The target is a cold-shock protein from an unclassified Bradyrhizobium.

Target sequence: MPIARVTFVNQNRGFGFLRPESERDADLFFPVSNVVTDFDSIEVGDRVDYETLHDDRKPVGRQSKAVAVRVIGR

Starting nanobody, numbered sequentially along its chain: QVQLQESGGGLVQAGGSLRLTCALSERNSLIRLMGWFRQPPGKEREFVASLRLLDDSTHYTDSVKGRFTISRDNAENTLYLQMNSLKTEDTAVYYCAASRRVFVTDPSEYDYWGQGTQVTVSS

Backbone model:
Amino acid sequence: MPIARVTFVNQNRGFGFLRPESERDADLFFPVSNVVTDFDSIEVGDRVDYETLHDDRKPVGRQSKAVAVRVIGR
Amino acid sequence: QVQLQESGGGLVQAGGSLRLTCALSERNSLIRLMGWFRQPPGKEREFVASLRLLDDSTHYTDSVKGRFTISRDNAENTLYLQMNSLKTEDTAVYYCAASRRVFVTDPSEYDYWGQGTQVTVSS
Repeated sequence: MPIARVTFVNQNRGFGFLRPESERDADLFFPVSNVVTDFDSIEVGDRVDYETLHDDRKPVGRQSKAVAVRVIGR
Repeated sequence: QVQLQESGGGLVQAGGSLRLTCALSERNSLIRLMGWFRQPPGKEREFVASLRLLDDSTHYTDSVKGRFTISRDNAENTLYLQMNSLKTEDTAVYYCAASRRVFVTDPSEYDYWGQGTQVTVSS
């Protein structure tokens, strides 16, 4: 499972961004609906594992998002 | 391979306007953020503005807020910097840059760079 750190959370709008531990991977958007653990407890700095969903039909910068996001540590 | 090419620089009188253009040579699924940096004479490269590709949200350094506008044209893969009310302090080489990160202003966090375009603002 790929591993990332949570770098941003907007609780009011229900989304965040992940920084993958691999330096070659881009930051990933995740909506609250894609968090499988308690989204209200997710914080900047949390370690997560995740899967990537890719959609070639979307514009550059919007083609990938994280799904099945799970907090695995701090 | 991603390549960025700036144009639109030149000489302008203080109070004038210029529009910089940055052409992206290749669509790349890893790009998240595009931005403009500048290097004034004898100084280090500094952040000017950025645009997040997810939602077109923008961020500006304080000295350019209200005067500069970053925007893009999705159809043409082109980034713009509209510079109004130019001051002599805006004189610099302006660089277009792109990052795989979404919240960065440090040049070291940008992965792709253009060659730069000179902007000179005379009094």

All structures and binding effects here are computed, not measured, and may be mistaken.

## Mutant 1

In the nanobody's CDR1, Asn28 grazes target Val60 and Ile31 grazes target Gly61. What happens with Asn28Tyr and Ile31Leu together?

Computed binding goes down. Both new residues still only brush the same partners, so the contacts offer no explanation.

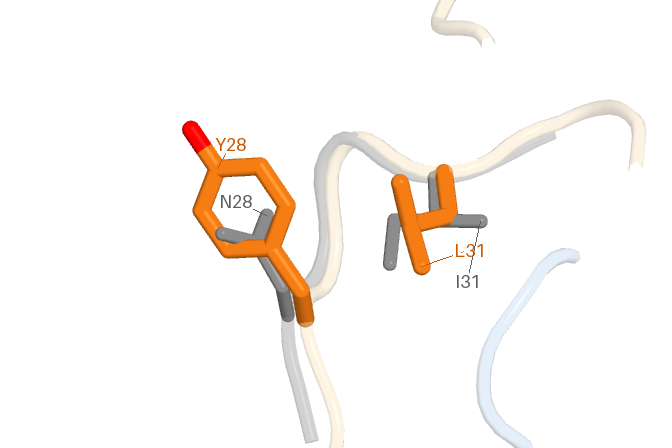
Asn28Tyr and Ile31Leu, with old side chains gray and new ones orange; target residues, blue in close-ups, are too distant to appear. Each close-up shows one of several predicted models, with close polar atoms joined by dashes; some don't hold up in repeat predictions, and the text doesn't count them.

## Mutant 2

What does Asn28Tyr do alone, at the fringe of target Val60?

It comes out behind in the prediction. Tyr28 hardly reaches Val60, and nanobody Arg101 loses its hydrogen bond to the target's Glu23 backbone. The ring apparently adds bulk without useful packing.

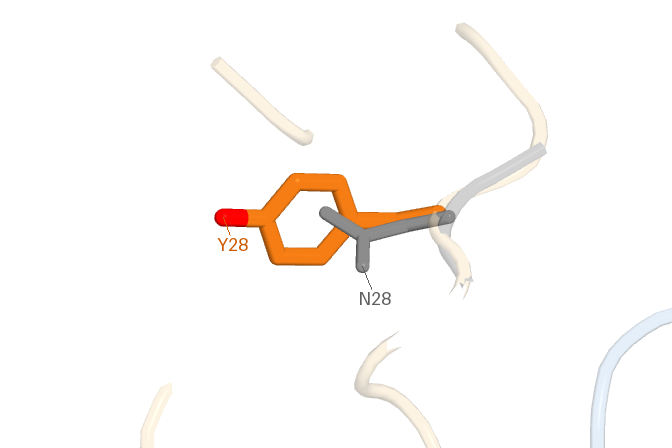
Asn28Tyr, with no target residue near enough to draw.

## Mutant 3

And Ile31Leu alone, where isoleucine skims target Gly61?

Predicted binding is essentially unchanged, and the parent sequence stays. Leu31 rests against target Val60, while the same Glu23 bond disappears. This suggests that tyrosine caused the first mutant's decline.

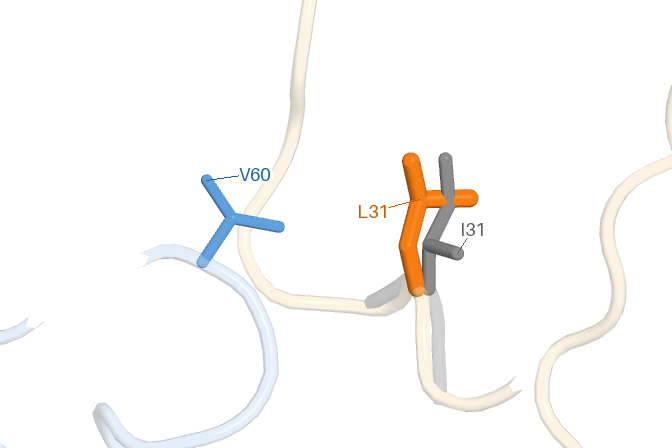
Ile31Leu beside target Val60.

## Mutant 4

In CDR1, Leu30 lies against target Ala26, while Met34 makes no consistent target contact. How do Leu30Lys and Met34Leu fare?

The pair is predicted to diminish binding sharply. No reliable complex emerges, and this mutant alone cannot show which mutation is responsible.

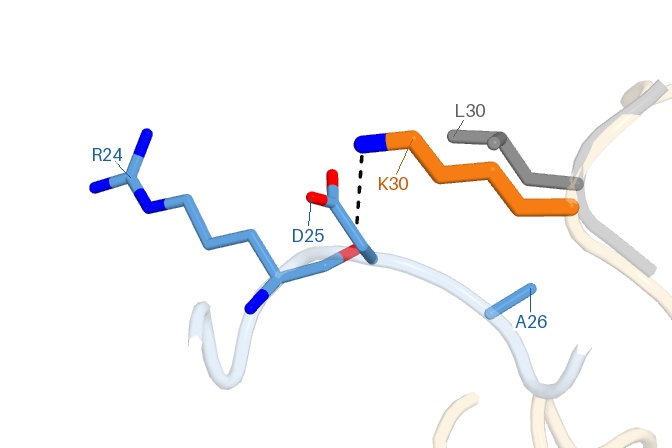
Leu30Lys with target Arg24, Asp25 and Ala26.

## Mutant 5

Arg52 in CDR2 leans on target Phe17. What follows from Arg52Tyr?

Computed binding drops steeply, and the nanobody's placement becomes uncertain. Aromatic rings often pair well, but a rigid ring may not fit where flexible arginine does.

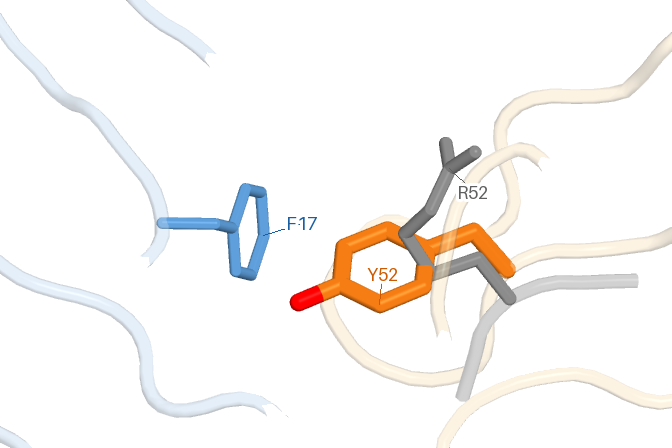
Arg52Tyr beside target Phe17.

## Mutant 6

What if Leu30Lys, next to target Ala26, is combined with Arg52Leu, next to target Phe17?

This mutant comes out ahead in the prediction and becomes the parent sequence. Lys30 keeps the Ala26 contact, forms a salt bridge with target Asp25 and hydrogen-bonds to the target's Arg24 backbone. Leu52 still packs against Phe17, though nanobody Arg101 loses its bond to target Glu23.

A positive charge beside aspartate and a hydrophobic side chain beside phenylalanine are both plausible gains, but their contributions cannot be separated. Met34Leu now looks the likelier problem in Mutant 4.

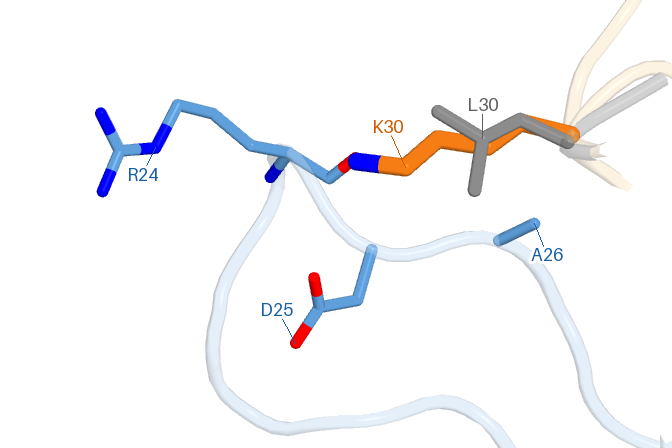
Leu30Lys with target Arg24, Asp25 and Ala26.

## Mutant 7

Leu54 in CDR2 nestles against target Phe15, Phe17 and Phe29, and its backbone hydrogen-bonds to target Arg62. What is the effect of Leu54Ile?

Computed binding falls a long way. Ile54 keeps Phe17, Phe29 and the hydrogen bond, and now packs against Arg62, but loses Phe15. Branching closer to the backbone probably fits this aromatic patch less well.

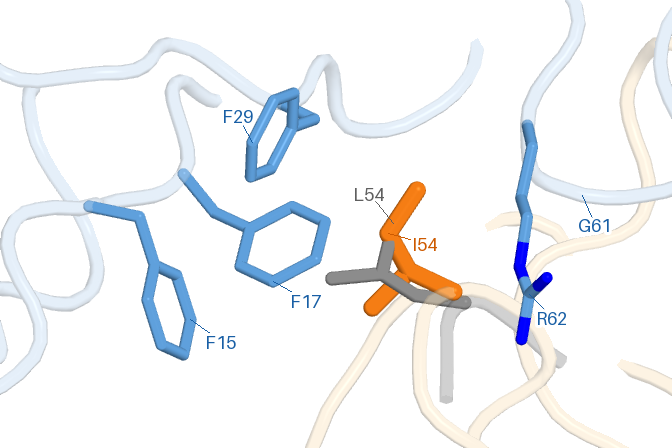
Leu54Ile among target Phe15, Phe17, Phe29, Gly61 and Arg62.

## Mutant 8

How does Leu54Tyr fare against those same target phenylalanines?

It is predicted to diminish binding. Tyr54 touches target Phe29 and Arg62 but gives up Phe15, Phe17 and the backbone hydrogen bond. The ring may be too large to settle into leucine's place.

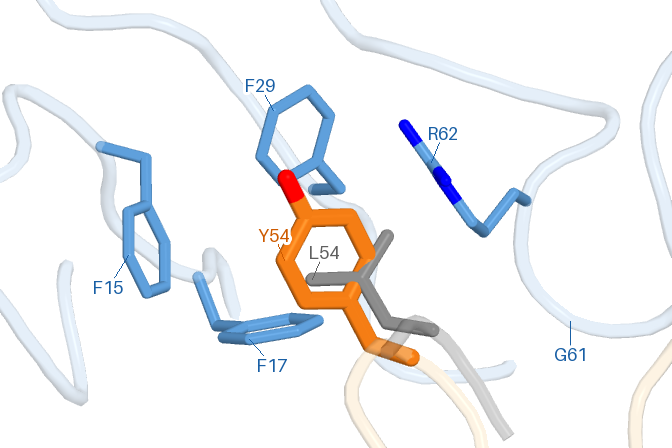
Leu54Tyr among target Phe15, Phe17, Phe29, Gly61 and Arg62.

## Mutant 9

Nanobody Lys30 engages target Arg24, Asp25 and Ala26, and Leu54 sits on the phenylalanines. What do Lys30Arg and Leu54Ile do together?

The mutant lands far behind in the prediction, without a dependable binding arrangement. Leu54Ile is very costly alone, so this says little about arginine at position 30.

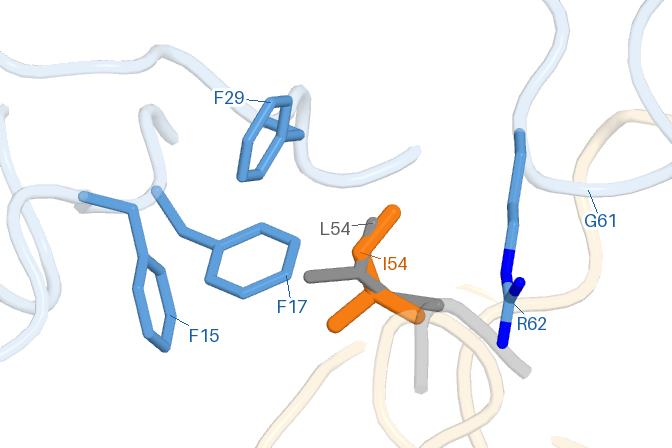
Leu54Ile with target Phe15, Phe17, Phe29, Gly61 and Arg62.

## Mutant 10

Arg101 in CDR3 forms a salt bridge with target Asp27, hydrogen-bonds to the Asp25 backbone and lies against the similarly charged Arg19. Where does Arg101Thr lead?

Computed binding goes down sharply, and no convincing complex forms. Short, neutral threonine probably cannot replace arginine's reach and polar contacts, even though it removes a possible repulsion.

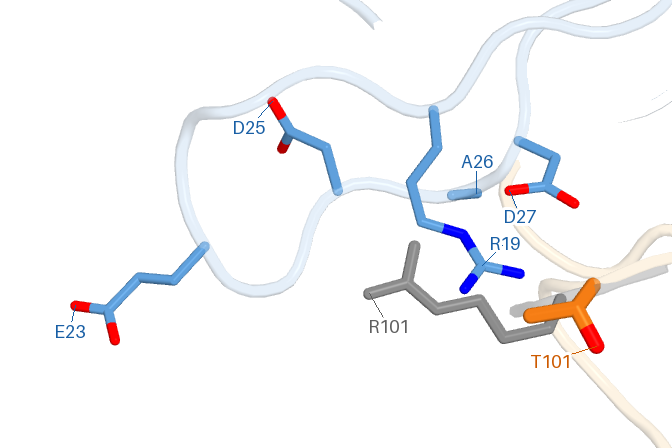
Arg101Thr with target Arg19, Glu23, Asp25, Ala26 and Asp27.

## Mutant 11

Leu52 in CDR2 packs against target Phe17. What does Leu52Phe bring?

It is predicted to diminish binding greatly, leaving the docking unresolved. With tyrosine and phenylalanine both faring badly here, the ring itself seems the likely obstacle.

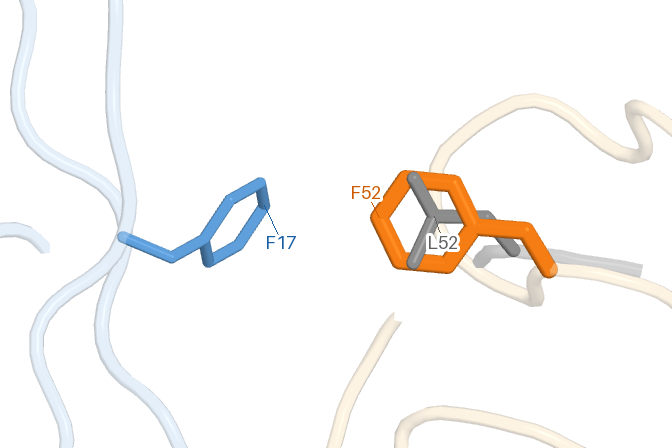
Leu52Phe beside target Phe17.

## Mutant 12

Leu33 in CDR1 has no regular contact with the target. What happens with Leu33Gln?

The mutation is predicted to boost binding, and joins the parent sequence. Gln33 makes no regular contact either, so any benefit is presumably indirect, perhaps through the loop's shape.

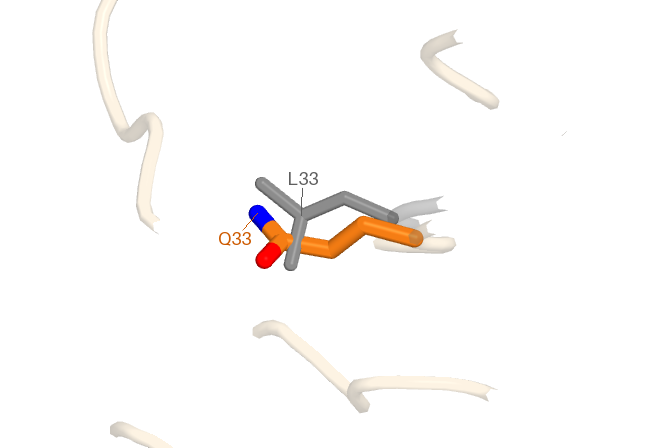
Leu33Gln, with no target residue near enough to draw.

## Mutant 13

Glu26 in CDR1 brushes target Val60. Arg101 in CDR3 now packs against target Arg19 and Asp27, with target Arg24 nearby. How do Glu26Tyr and Arg101Gly perform?

They come out far behind in the prediction, with no trustworthy placement on the target. Glycine removes Arg101's packing and may loosen the loop. That fits the threonine result, although Tyr26 could also contribute.

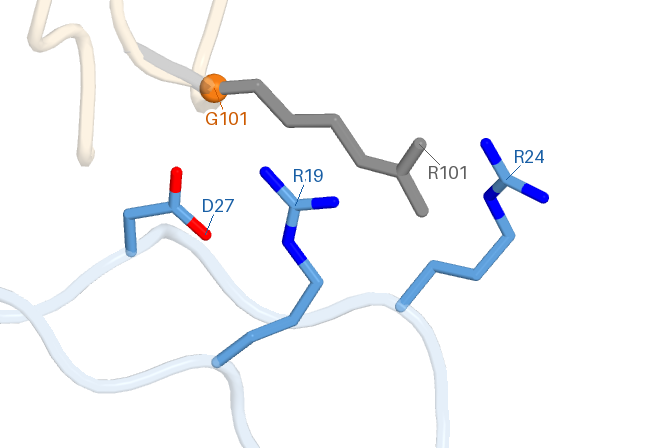
Arg101Gly, laid onto the parent's pose, with target Arg19, Arg24 and Asp27.

## Mutant 14

Ser29 in CDR1 skims target Val60 and Gln63. Leu53 in CDR2 covers target Val60 and Gly61, its backbone hydrogen-bonding to Arg62. What comes of Ser29Ala with Leu53Glu?

Computed binding goes down. Ala29 only grazes Val60 and Gly61, while Glu53 keeps Gly61 and the hydrogen bond but loses Val60. A charge may suit this nonpolar spot poorly, though neither mutation is tested alone.

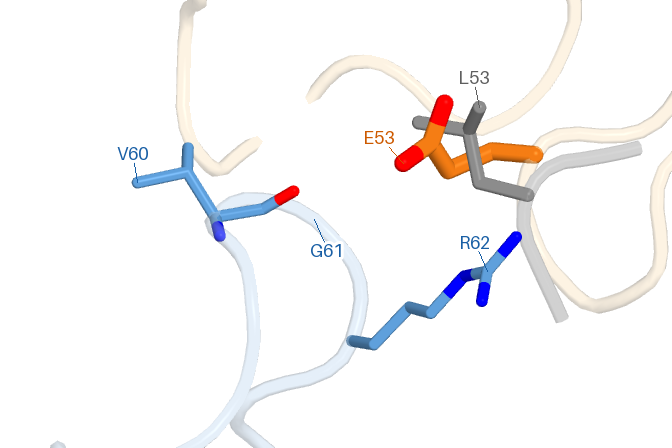
Leu53Glu with target Val60, Gly61 and Arg62.

## Mutant 15

Phe103 in CDR3 rests on target Phe8 and Phe17, and Leu54 on Phe15, Phe17 and Phe29. What is the result of Leu54Met with Phe103Leu?

The pair comes out behind in the prediction. Met54 preserves leucine's contacts, whereas Leu103 keeps Phe8 but loses Phe17. The missing ring is the more visible suspect, but methionine may share the cost.

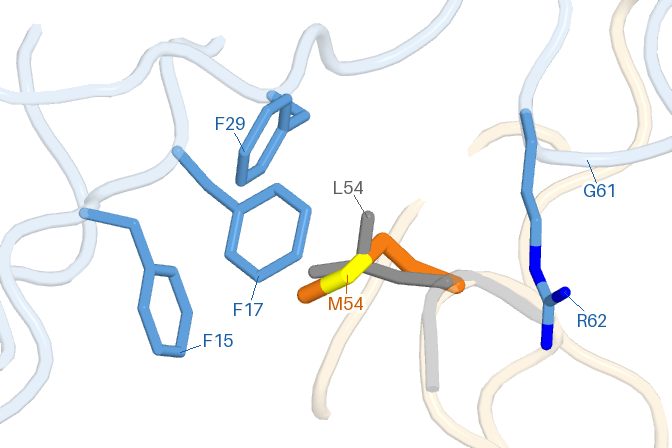
Leu54Met among target Phe15, Phe17, Phe29, Gly61 and Arg62.

## Mutant 16

Nanobody Leu53 contacts target Val60, Gly61 and Arg62, while Phe103 spans target Phe8 and Phe17. What do Leu53Met and Phe103Val do?

Computed binding drops markedly. The nanobody shifts, Met53 has no lasting target contact, and Val103 retains only Phe8. Nanobody Arg32 leaves target Ala26, Asp56 loses its salt bridge to target Arg62, and Arg72 moves away from that like charge. Weakening separate hydrophobic anchors together may let the interface slip.

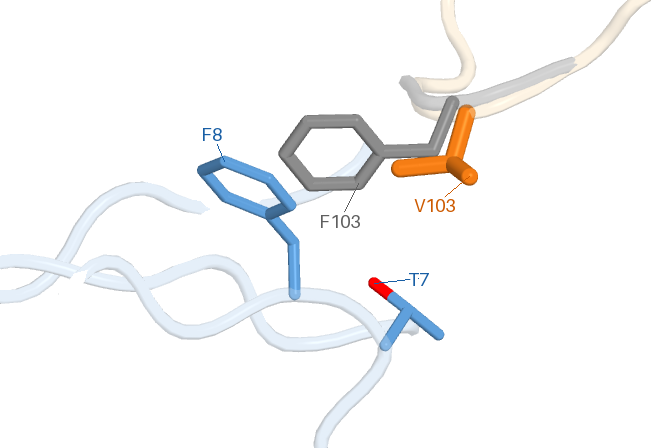
Phe103Val with target Thr7 and Phe8, the old binder laid onto the new pose.

## The best design

Mutant 12, carrying Leu30Lys, Leu33Gln and Arg52Leu, is the best overall. It is predicted to bind far better than the starting nanobody, with moderate confidence in the modelled interface.

Final sequence: QVQLQESGGGLVQAGGSLRLTCALSERNSKIRQMGWFRQPPGKEREFVASLLLLDDSTHYTDSVKGRFTISRDNAENTLYLQMNSLKTEDTAVYYCAASRRVFVTDPSEYDYWGQGTQVTVSS

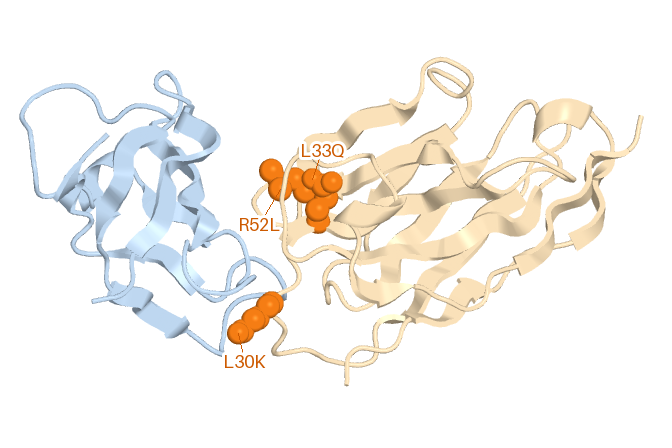
The final complex, with the target pale blue, the nanobody pale orange and the mutated side chains as orange spheres.

## What this target wants

The predictions favor closely fitted hydrophobic side chains on the target's exposed phenylalanines: nanobody Leu52 and Val102 on Phe17, Leu54 across Phe15, Phe17 and Phe29, and Phe103 spanning Phe8 and Phe17. Nanobody Leu53 covers target Val60 and Gly61.

Around this core, they favor polar partners for the target's charged loops. Nanobody Lys30 pairs with Asp25, while Arg32, Arg100 and Arg101 line the stretch from Arg24 to Asp27. Nanobody Asp55 and Asp56 form salt bridges with target Arg13 and Arg62. Glutamine is preferred to leucine at nanobody position 33, for reasons the contacts do not reveal.

The predictions argue against rings at nanobody positions 28, 52 and 54, isoleucine at 54, and shortening Arg101. Replacing Leu53, Phe103 or Met34 also looks unfavorable, although that evidence comes only from paired mutations.